Engineer: What surface does this nanobody cover? The target is bacterial small ribosomal subunit protein bS16.

Target sequence: MVKIRLKRMGKKRKPFYHVVVADARTARDGKIIDKVGTYDPMTTPSTINIDLEKVTTWIKNGAKPTETAKKLIDIAEKAGK

Starting nanobody: QVQLVESGGGVVQAGGSLRLSCAASGSIDSILTWAWYRQAPGNVRRLVAAIDVIIDEANYEDSVRGRFTISRDNAENTVSLQMNSLKPEDTAIYYCNVPDAYRAKPGYPASWGQGTQVTVSS

This is the structural model for those sequences.
Amino acid sequence: MVKIRLKRMGKKRKPFYHVVVADARTARDGKIIDKVGTYDPMTTPSTINIDLEKVTTWIKNGAKPTETAKKLIDIAEKAGK
Amino acid sequence: QVQLVESGGGVVQAGGSLRLSCAASGSIDSILTWAWYRQAPGNVRRLVAAIDVIIDEANYEDSVRGRFTISRDNAENTVSLQMNSLKPEDTAIYYCNVPDAYRAKPGYPASWGQGTQVTVSS
Repeated sequence: MVKIRLKRMGKKRKPFYHVVVADARTARDGKIIDKVGTYDPMTTPSTINIDLEKVTTWIKNGAKPTETAKKLIDIAEKAGK
Repeated sequence: QVQLVESGGGVVQAGGSLRLSCAASGSIDSILTWAWYRQAPGNVRRLVAAIDVIIDEANYEDSVRGRFTISRDNAENTVSLQMNSLKPEDTAIYYCNVPDAYRAKPGYPASWGQGTQVTVSS
């Protein structure tokens, strides 16, 4: 099963996230299939960068967003990002 | 637009606790970050704490880290600030703020509440 999830990057106390497509059996820090965006929670407001075309394509091909990734995607769609 | 209403301020002895609350209404679907700011007399408004709605990552000003806890309630569209071990220097007007994620641009006004006074006596 292929999932769309957030992968934590950055340094201790300075989190930064990649939005990635990965096999559900792959470890959190393991190989990814594709990168579809970024999320920086440390800015005010938080900064979203999502390639919605890629995301839509992966979902059509059976990828399942995690609950966290779905929230981020929904906000990005409403903001036109 | 988002309307914000703060509550929970008051007068408390040093070492005491208060819990501030902020309720949001209106265009709440676009809220990405909740923030608390404070303004002491003669000073500028400064960030105290912020929390994002995606991963619930909290960020704090150094002087309040470990004493204050920001939290939010998705079902109620509220954010709270639990303030423990209060000091006289925490005396200020506390403001709830929601930056507009859809229109986050230089110069665009963020949504602010009316403010709630916190006074810590020694």

Analyst: It covers a patch of strands, a neighboring helix and a proline-rich loop. Numbering is sequential along each chain, with no antibody scheme. Binder L32 in CDR1 lies against target S46, I48 and I75, CDR2 gathers around target Y39 and P41, and CDR3 reaches target P45, K78 and A79. All structures and outcomes here are computed predictions, not laboratory measurements.

Engineer: Is the binder with D52H and E57T an improvement over the starting design?

Analyst: No, it is predicted to be a large step backward. Binder D52 hydrogen-bonds to target Y39, and binder E57 rests against target P15, P41 and M42. With both acids replaced, the nanobody has no reliable placement, and either substitution could be responsible.

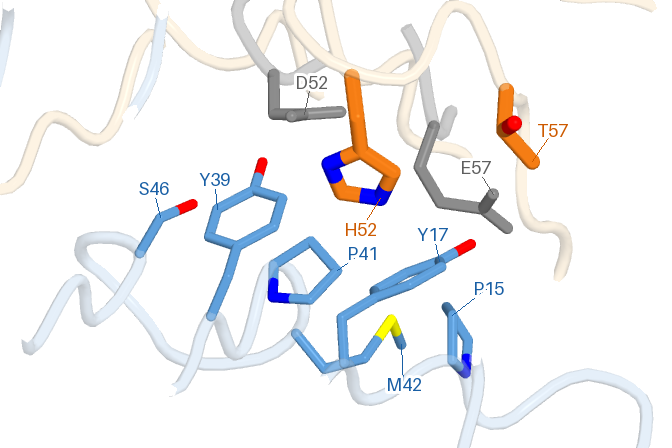
Binder D52H and E57T near target P15, Y39, P41 and M42, with old side chains gray, new ones orange and target residues blue. The close-ups each come from a single predicted structure, whose polar contacts are dashed; only those that persist from model to model count as bonds in the text.

Engineer: With V53A, I55V, Y102N and P106R, is binding stronger or weaker?

Analyst: Stronger, in the prediction, so all four enter the running best. In CDR2, the smaller V55 retains target Y17 and P41, while A53 gives up only marginal contact. In CDR3, N102 keeps target A79 but loses K78, and position 106 has no stable contact before or after. Binder D52 now reaches target P41, and binder E57 gains a salt bridge to target R8 and a hydrogen bond to target Y17. Trimming CDR2 may let it settle better, though no substitution is isolated.

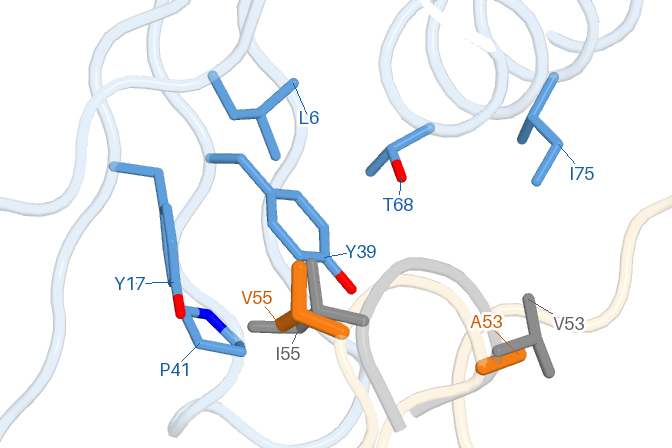
Binder I55V and V53A near target Y17, Y39, P41 and I75.

Engineer: S30V, I54W, E57R and N102D: keep or toss?

Analyst: Toss; predicted binding worsens greatly, and no dependable pose emerges. Binder I54 sits among target Y39, K71 and L72, where tryptophan may be too bulky. E57R puts a positive charge where glutamate pairs with target R8. Both are plausible causes, but the lighter contacts of binder S30 with target K78 and binder N102 with target A79 are also at stake.

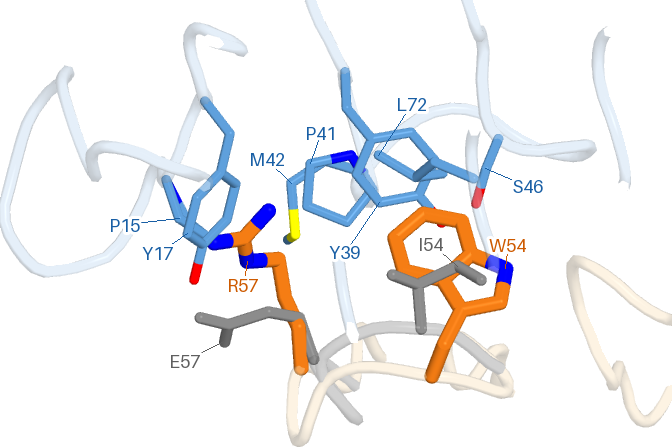
Binder I54W and E57R, overlaid on the earlier pose, near target Y17, Y39, P41 and L72.

Engineer: Following T33E and E57D, how does the binder compare with the running best?

Analyst: It is predicted to bind far worse, with no trustworthy placement. Binder T33 in CDR1 touches target P45 and hydrogen-bonds to target S46, including its backbone, a close fit that glutamate may not manage. Aspartate at binder 57 keeps the charge but may fall short of target R8 and Y17.

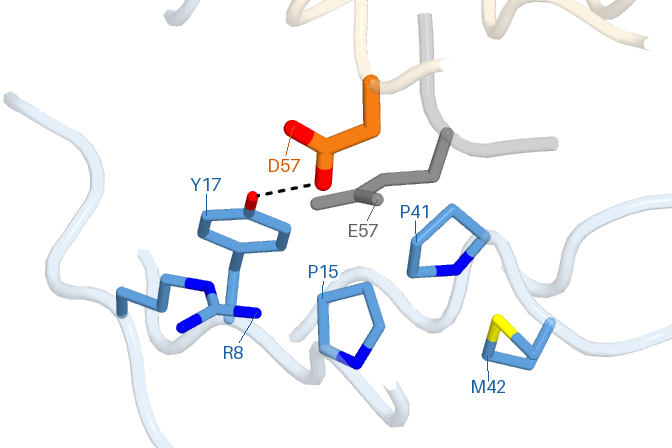
Binder E57D near target R8, P15, Y17 and P41.

Engineer: Would I54L and P99L disrupt binding?

Analyst: No, modelled binding looks undisturbed, and the running best stays as it is. Binder L54 meets target Y39, K71 and L72 just as isoleucine does. In CDR3, L99 preserves proline's contact with target T44 and P45. Both sites appear to accept another aliphatic side chain.

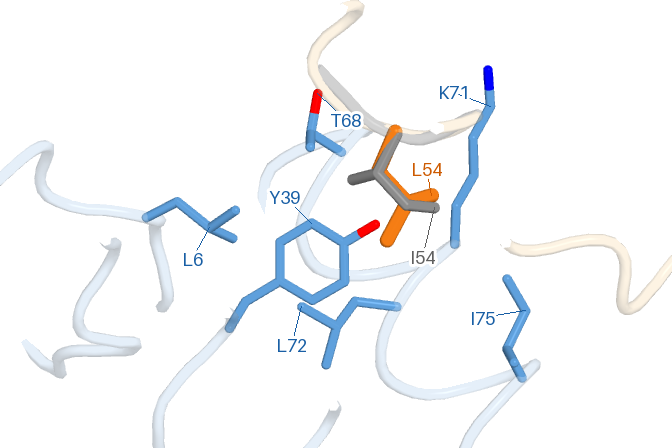
Binder I54L among target Y39, K71 and L72.

Engineer: Do A50N, E57M and N102M improve on the running best?

Analyst: No, predicted binding declines. Binder N50 turns a glancing contact with target T44 into a hydrogen bond, and binder M102 adds target I48. However, binder M57 keeps the packing on target P15 and P41 without the bonds to R8 and Y17, and binder N59 loses target M42. Losing the carboxylate may outweigh the gains.

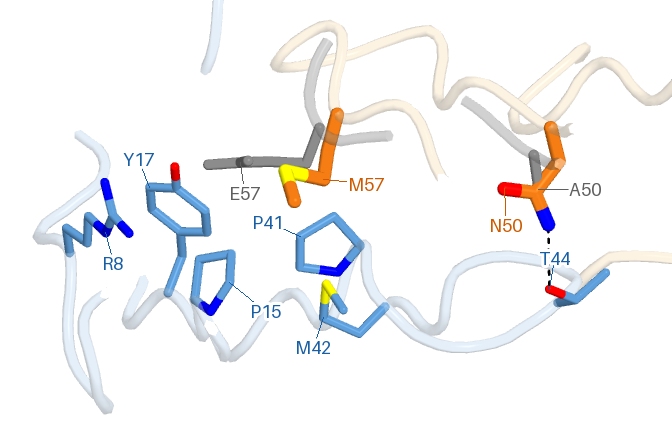
Binder E57M and A50N near target R8, Y17, M42 and T44.

Engineer: Stronger or weaker with I54S and N102M?

Analyst: Much weaker, by prediction, with no convincing pose. Serine removes the hydrocarbon that binder I54 lays against target Y39, K71 and L72. N102M, beside target A79, is compatible with a pose in the previous step, so suspicion falls mainly on serine.

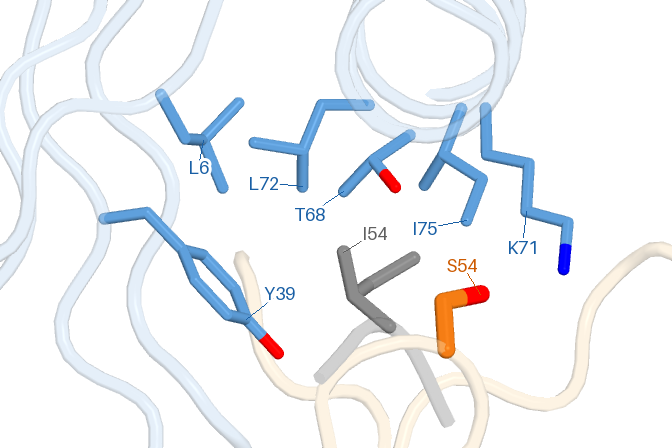
Binder I54S, overlaid on the earlier pose, among target Y39, K71 and L72.

Engineer: Should L32I and V55S be kept or tossed?

Analyst: Tossed; computed binding worsens. Binder I32 retains leucine's contacts with target S46, I48 and I75. Binder S55 trades packing against target Y17 and P41 for a hydrogen bond to target Y39, and binder E57 loses its bonds to target R8 and Y17. Despite new contacts nearby, this suggests that a nonpolar residue at 55 helps seat CDR2.

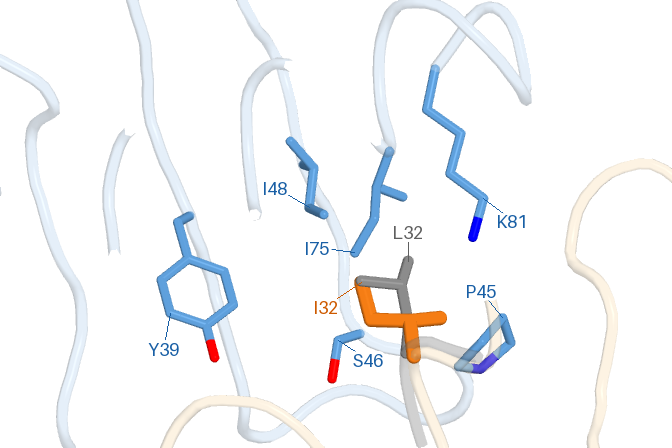
Binder L32I beside target Y39, S46, I48 and I75.

Engineer: How does the binder compare after T33Y, D52S, I54L and N59L?

Analyst: It is expected to bind far worse and cannot be placed reliably. I54L is tolerated earlier, which points toward the others. They alter binder T33 and D52, which hydrogen-bond to target S46 and Y39 respectively, and binder N59, which touches target M42. Their effects cannot be separated.

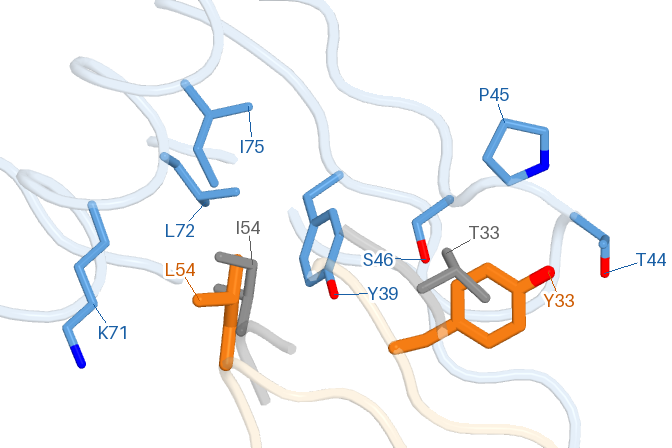
Binder I54L and T33Y near target Y39, P45, S46 and L72.

Engineer: Would T33V and I54P disrupt binding?

Analyst: Yes, severely in the prediction, leaving no credible pose. Valine has threonine's shape but lacks its hydroxyl for bonding to target S46. Proline restricts the CDR2 backbone and may pull binder 54 away from target Y39 and L72. Either could suffice.

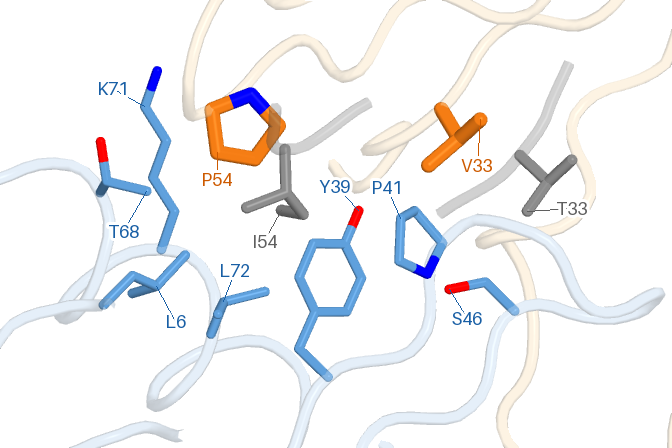
Binder I54P and T33V near target Y39, S46, K71 and L72.

Engineer: Is the variant with S30E, D52E, I54L and D100S an improvement?

Analyst: No, it is a large predicted setback, and its placement is uncertain. Binder S30 only grazes target K78, binder D100 has no lasting contact, and leucine is already tolerated at 54. That leaves D52E as the leading suspect, since extra length could misplace the carboxylate beside target Y39 and P41.

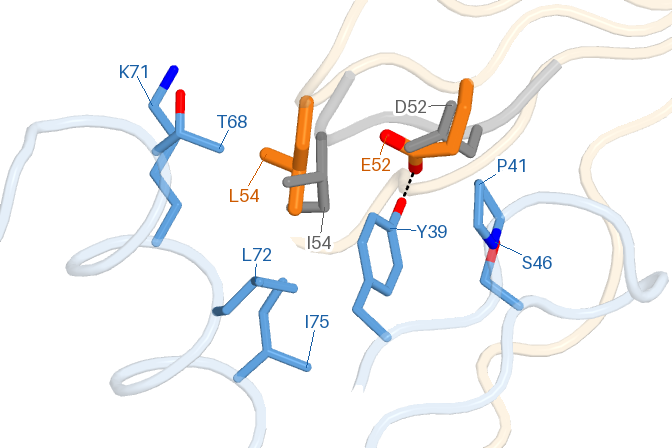
Binder I54L and D52E near target Y39, P41, K71 and L72.

Engineer: Which word fits binding with S30Y and A104R, stronger or weaker?

Analyst: Stronger, as modelled, and both join the running best. Where serine merely brushes target K78, binder Y30 lies against target I75, K78 and A79. Binder L32 also gains target Y39, while binder D29 and N59 gain hydrogen bonds to target K78 and M42 respectively. Binder 104 has no stable contact in either form, so the ring covering the helix is the likelier contributor.

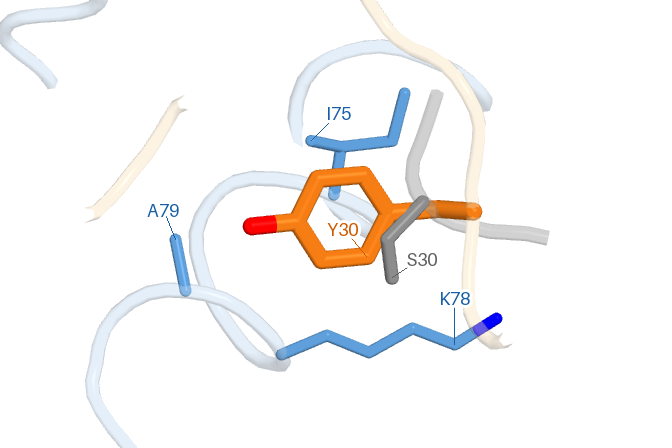
Binder S30Y beside target I75, K78 and A79.

Engineer: P99I, R103A and Y108F: keep or toss?

Analyst: Toss; predicted binding falls sharply. Binder I99 still meets target P45, and binder 103 and 108 have no persistent contact before or after. Yet CDR1 loses contacts with target K78, Y39 and P45. The substituted residues' own contacts do not explain the drop, so an indirect effect through CDR3's shape is possible.

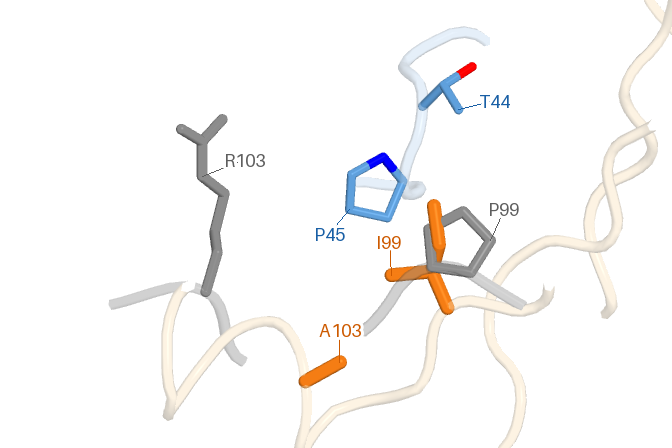
Binder P99I and R103A with target T44 and P45.

Engineer: Following L32A and R103A, how does binding compare?

Analyst: It is computed to be far worse. Binder L32 fills the space among target Y39, S46, I48 and I75, which alanine scarcely reaches. The bonds from binder D29 to target K78 and binder E57 to target R8 also disappear. Lost hydrophobic packing is plausible, but R103A appears in the previous setback too and may share the blame.

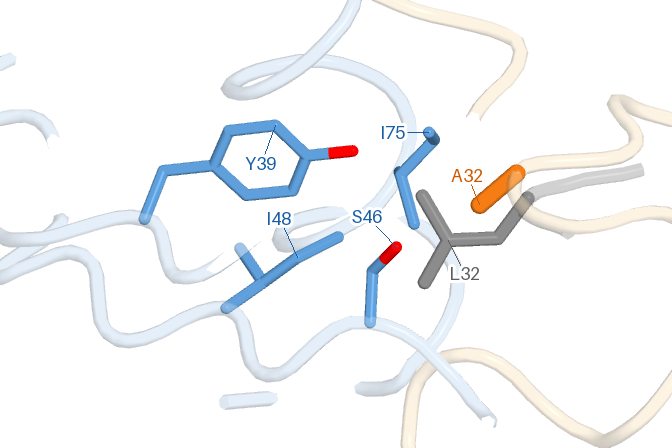
Binder L32A among target Y39, S46, I48 and I75.

Engineer: Would Y30H and A58T disrupt binding?

Analyst: Yes, predicted binding weakens. Binder H30 does not maintain tyrosine's contact with target I75, K78 and A79, whereas binder 58 just skims target M42 either way. Binder L47 also loses target T44, and binder D29 and N59 lose hydrogen bonds. The smaller, more polar ring probably covers the helix less well.

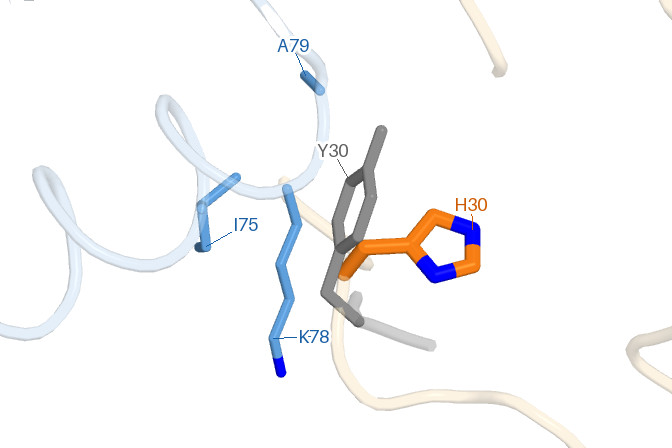
Binder Y30H beside target I75, K78 and A79.

Engineer: Are I54V and P99I an improvement over the running best?

Analyst: No, they are a predicted step backward. Binder V54 keeps target Y39 and L72 but loses K71, which instead hydrogen-bonds to the backbone of binder A53. Binder I99 retains target P45. CDR3 gains contacts near the target's C-terminus, but CDR1 loses interactions with target K78, Y39 and S46, which may cost more.

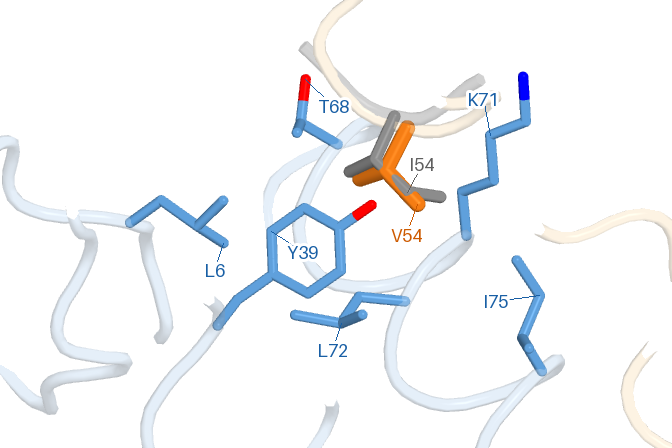
Binder I54V among target Y39, K71 and L72.

Engineer: And I54V and P99I together with D100Q: stronger or weaker?

Analyst: Stronger than the running best, by prediction, so all three are carried forward. Binder V54 and I99 make the same contacts as in the previous step, and D100Q is the only sequence difference, so it accounts for the reversal in this background. Binder D100 grazes target P45, while Q100 has no stable contact, so the benefit looks indirect. This time binder L32 keeps target Y39, binder T33 keeps its bonding to target S46, and binder Y30 and A101 gain target D74 and I75 respectively. Removing the charge may change how CDR3 sits.

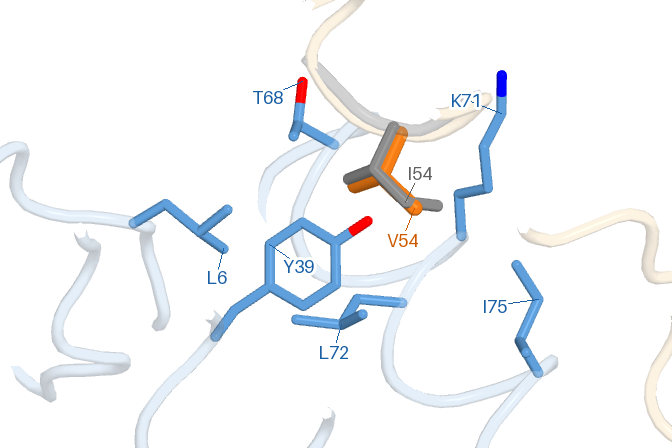
Binder I54V near target Y39, K71, L72 and I75.

Engineer: V55P, E57S and R106K: keep or toss?

Analyst: Toss; expected binding is far worse, with no reliable pose. Serine cannot reproduce binder E57's salt bridge to target R8, and proline may distort CDR2 where V55 meets target Y17 and P41. Binder R106 only brushes target A79, making that conservative substitution a less likely cause.

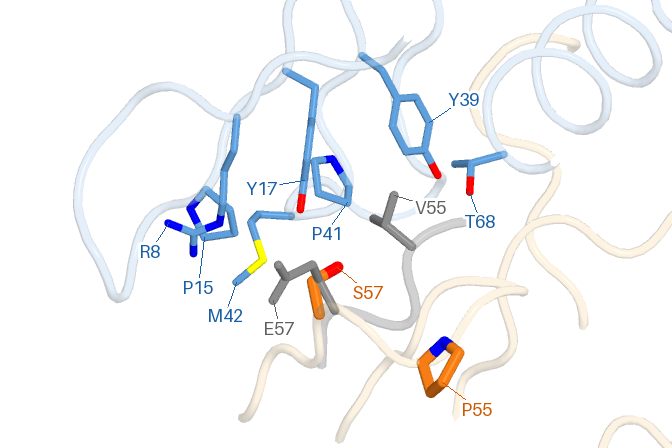
Binder E57S and V55P, overlaid on the earlier pose, near target R8, P15, Y17 and P41.

Engineer: Which design is best overall?

Analyst: The one carrying S30Y, V53A, I54V, I55V, P99I, D100Q, Y102N, A104R and P106R. It is predicted to bind far better than the start, with a confidently modelled interface.

Final sequence: QVQLVESGGGVVQAGGSLRLSCAASGSIDYILTWAWYRQAPGNVRRLVAAIDAVVDEANYEDSVRGRFTISRDNAENTVSLQMNSLKPEDTAIYYCNVIQANRRKRGYPASWGQGTQVTVSS

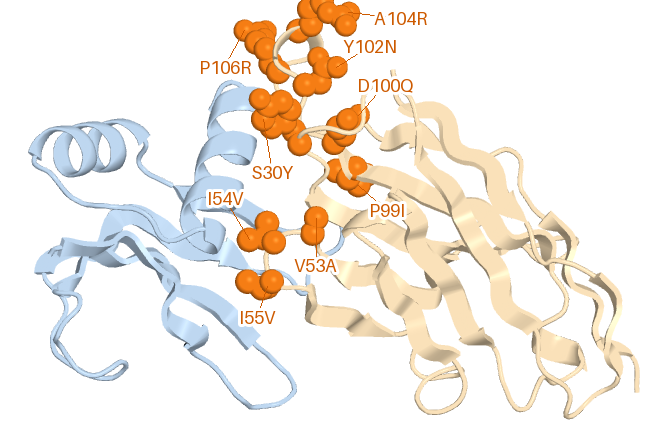
The whole final complex, with the target pale blue, the binder pale orange and side chains that differ from the start as orange spheres.

Engineer: What does this target want from a binder?

Analyst: The predictions favor nonpolar packing bordered by well-placed polar groups. In CDR1, that means tyrosine at 30 against target D74, I75 and K78, leucine at 32 against target Y39 and I48, and threonine at 33 bonding to target S46. In CDR2, they favor aspartate at 52 for target Y39, modest aliphatic residues at 54 and 55, and glutamate at 57 reaching target R8 and Y17.

In CDR3, they favor glutamine over aspartate at 100, at least alongside V54 and I99. Binder R103 and Y108 seem worth retaining, since they end up against the target helix around K78 and A79.

Designs fare worse in the predictions when they replace binder T33, D52 or E57, shrink L32, put serine or proline at 54 or 55, or put tryptophan at 54. Those substitutions all come with others, so each warning is an inference.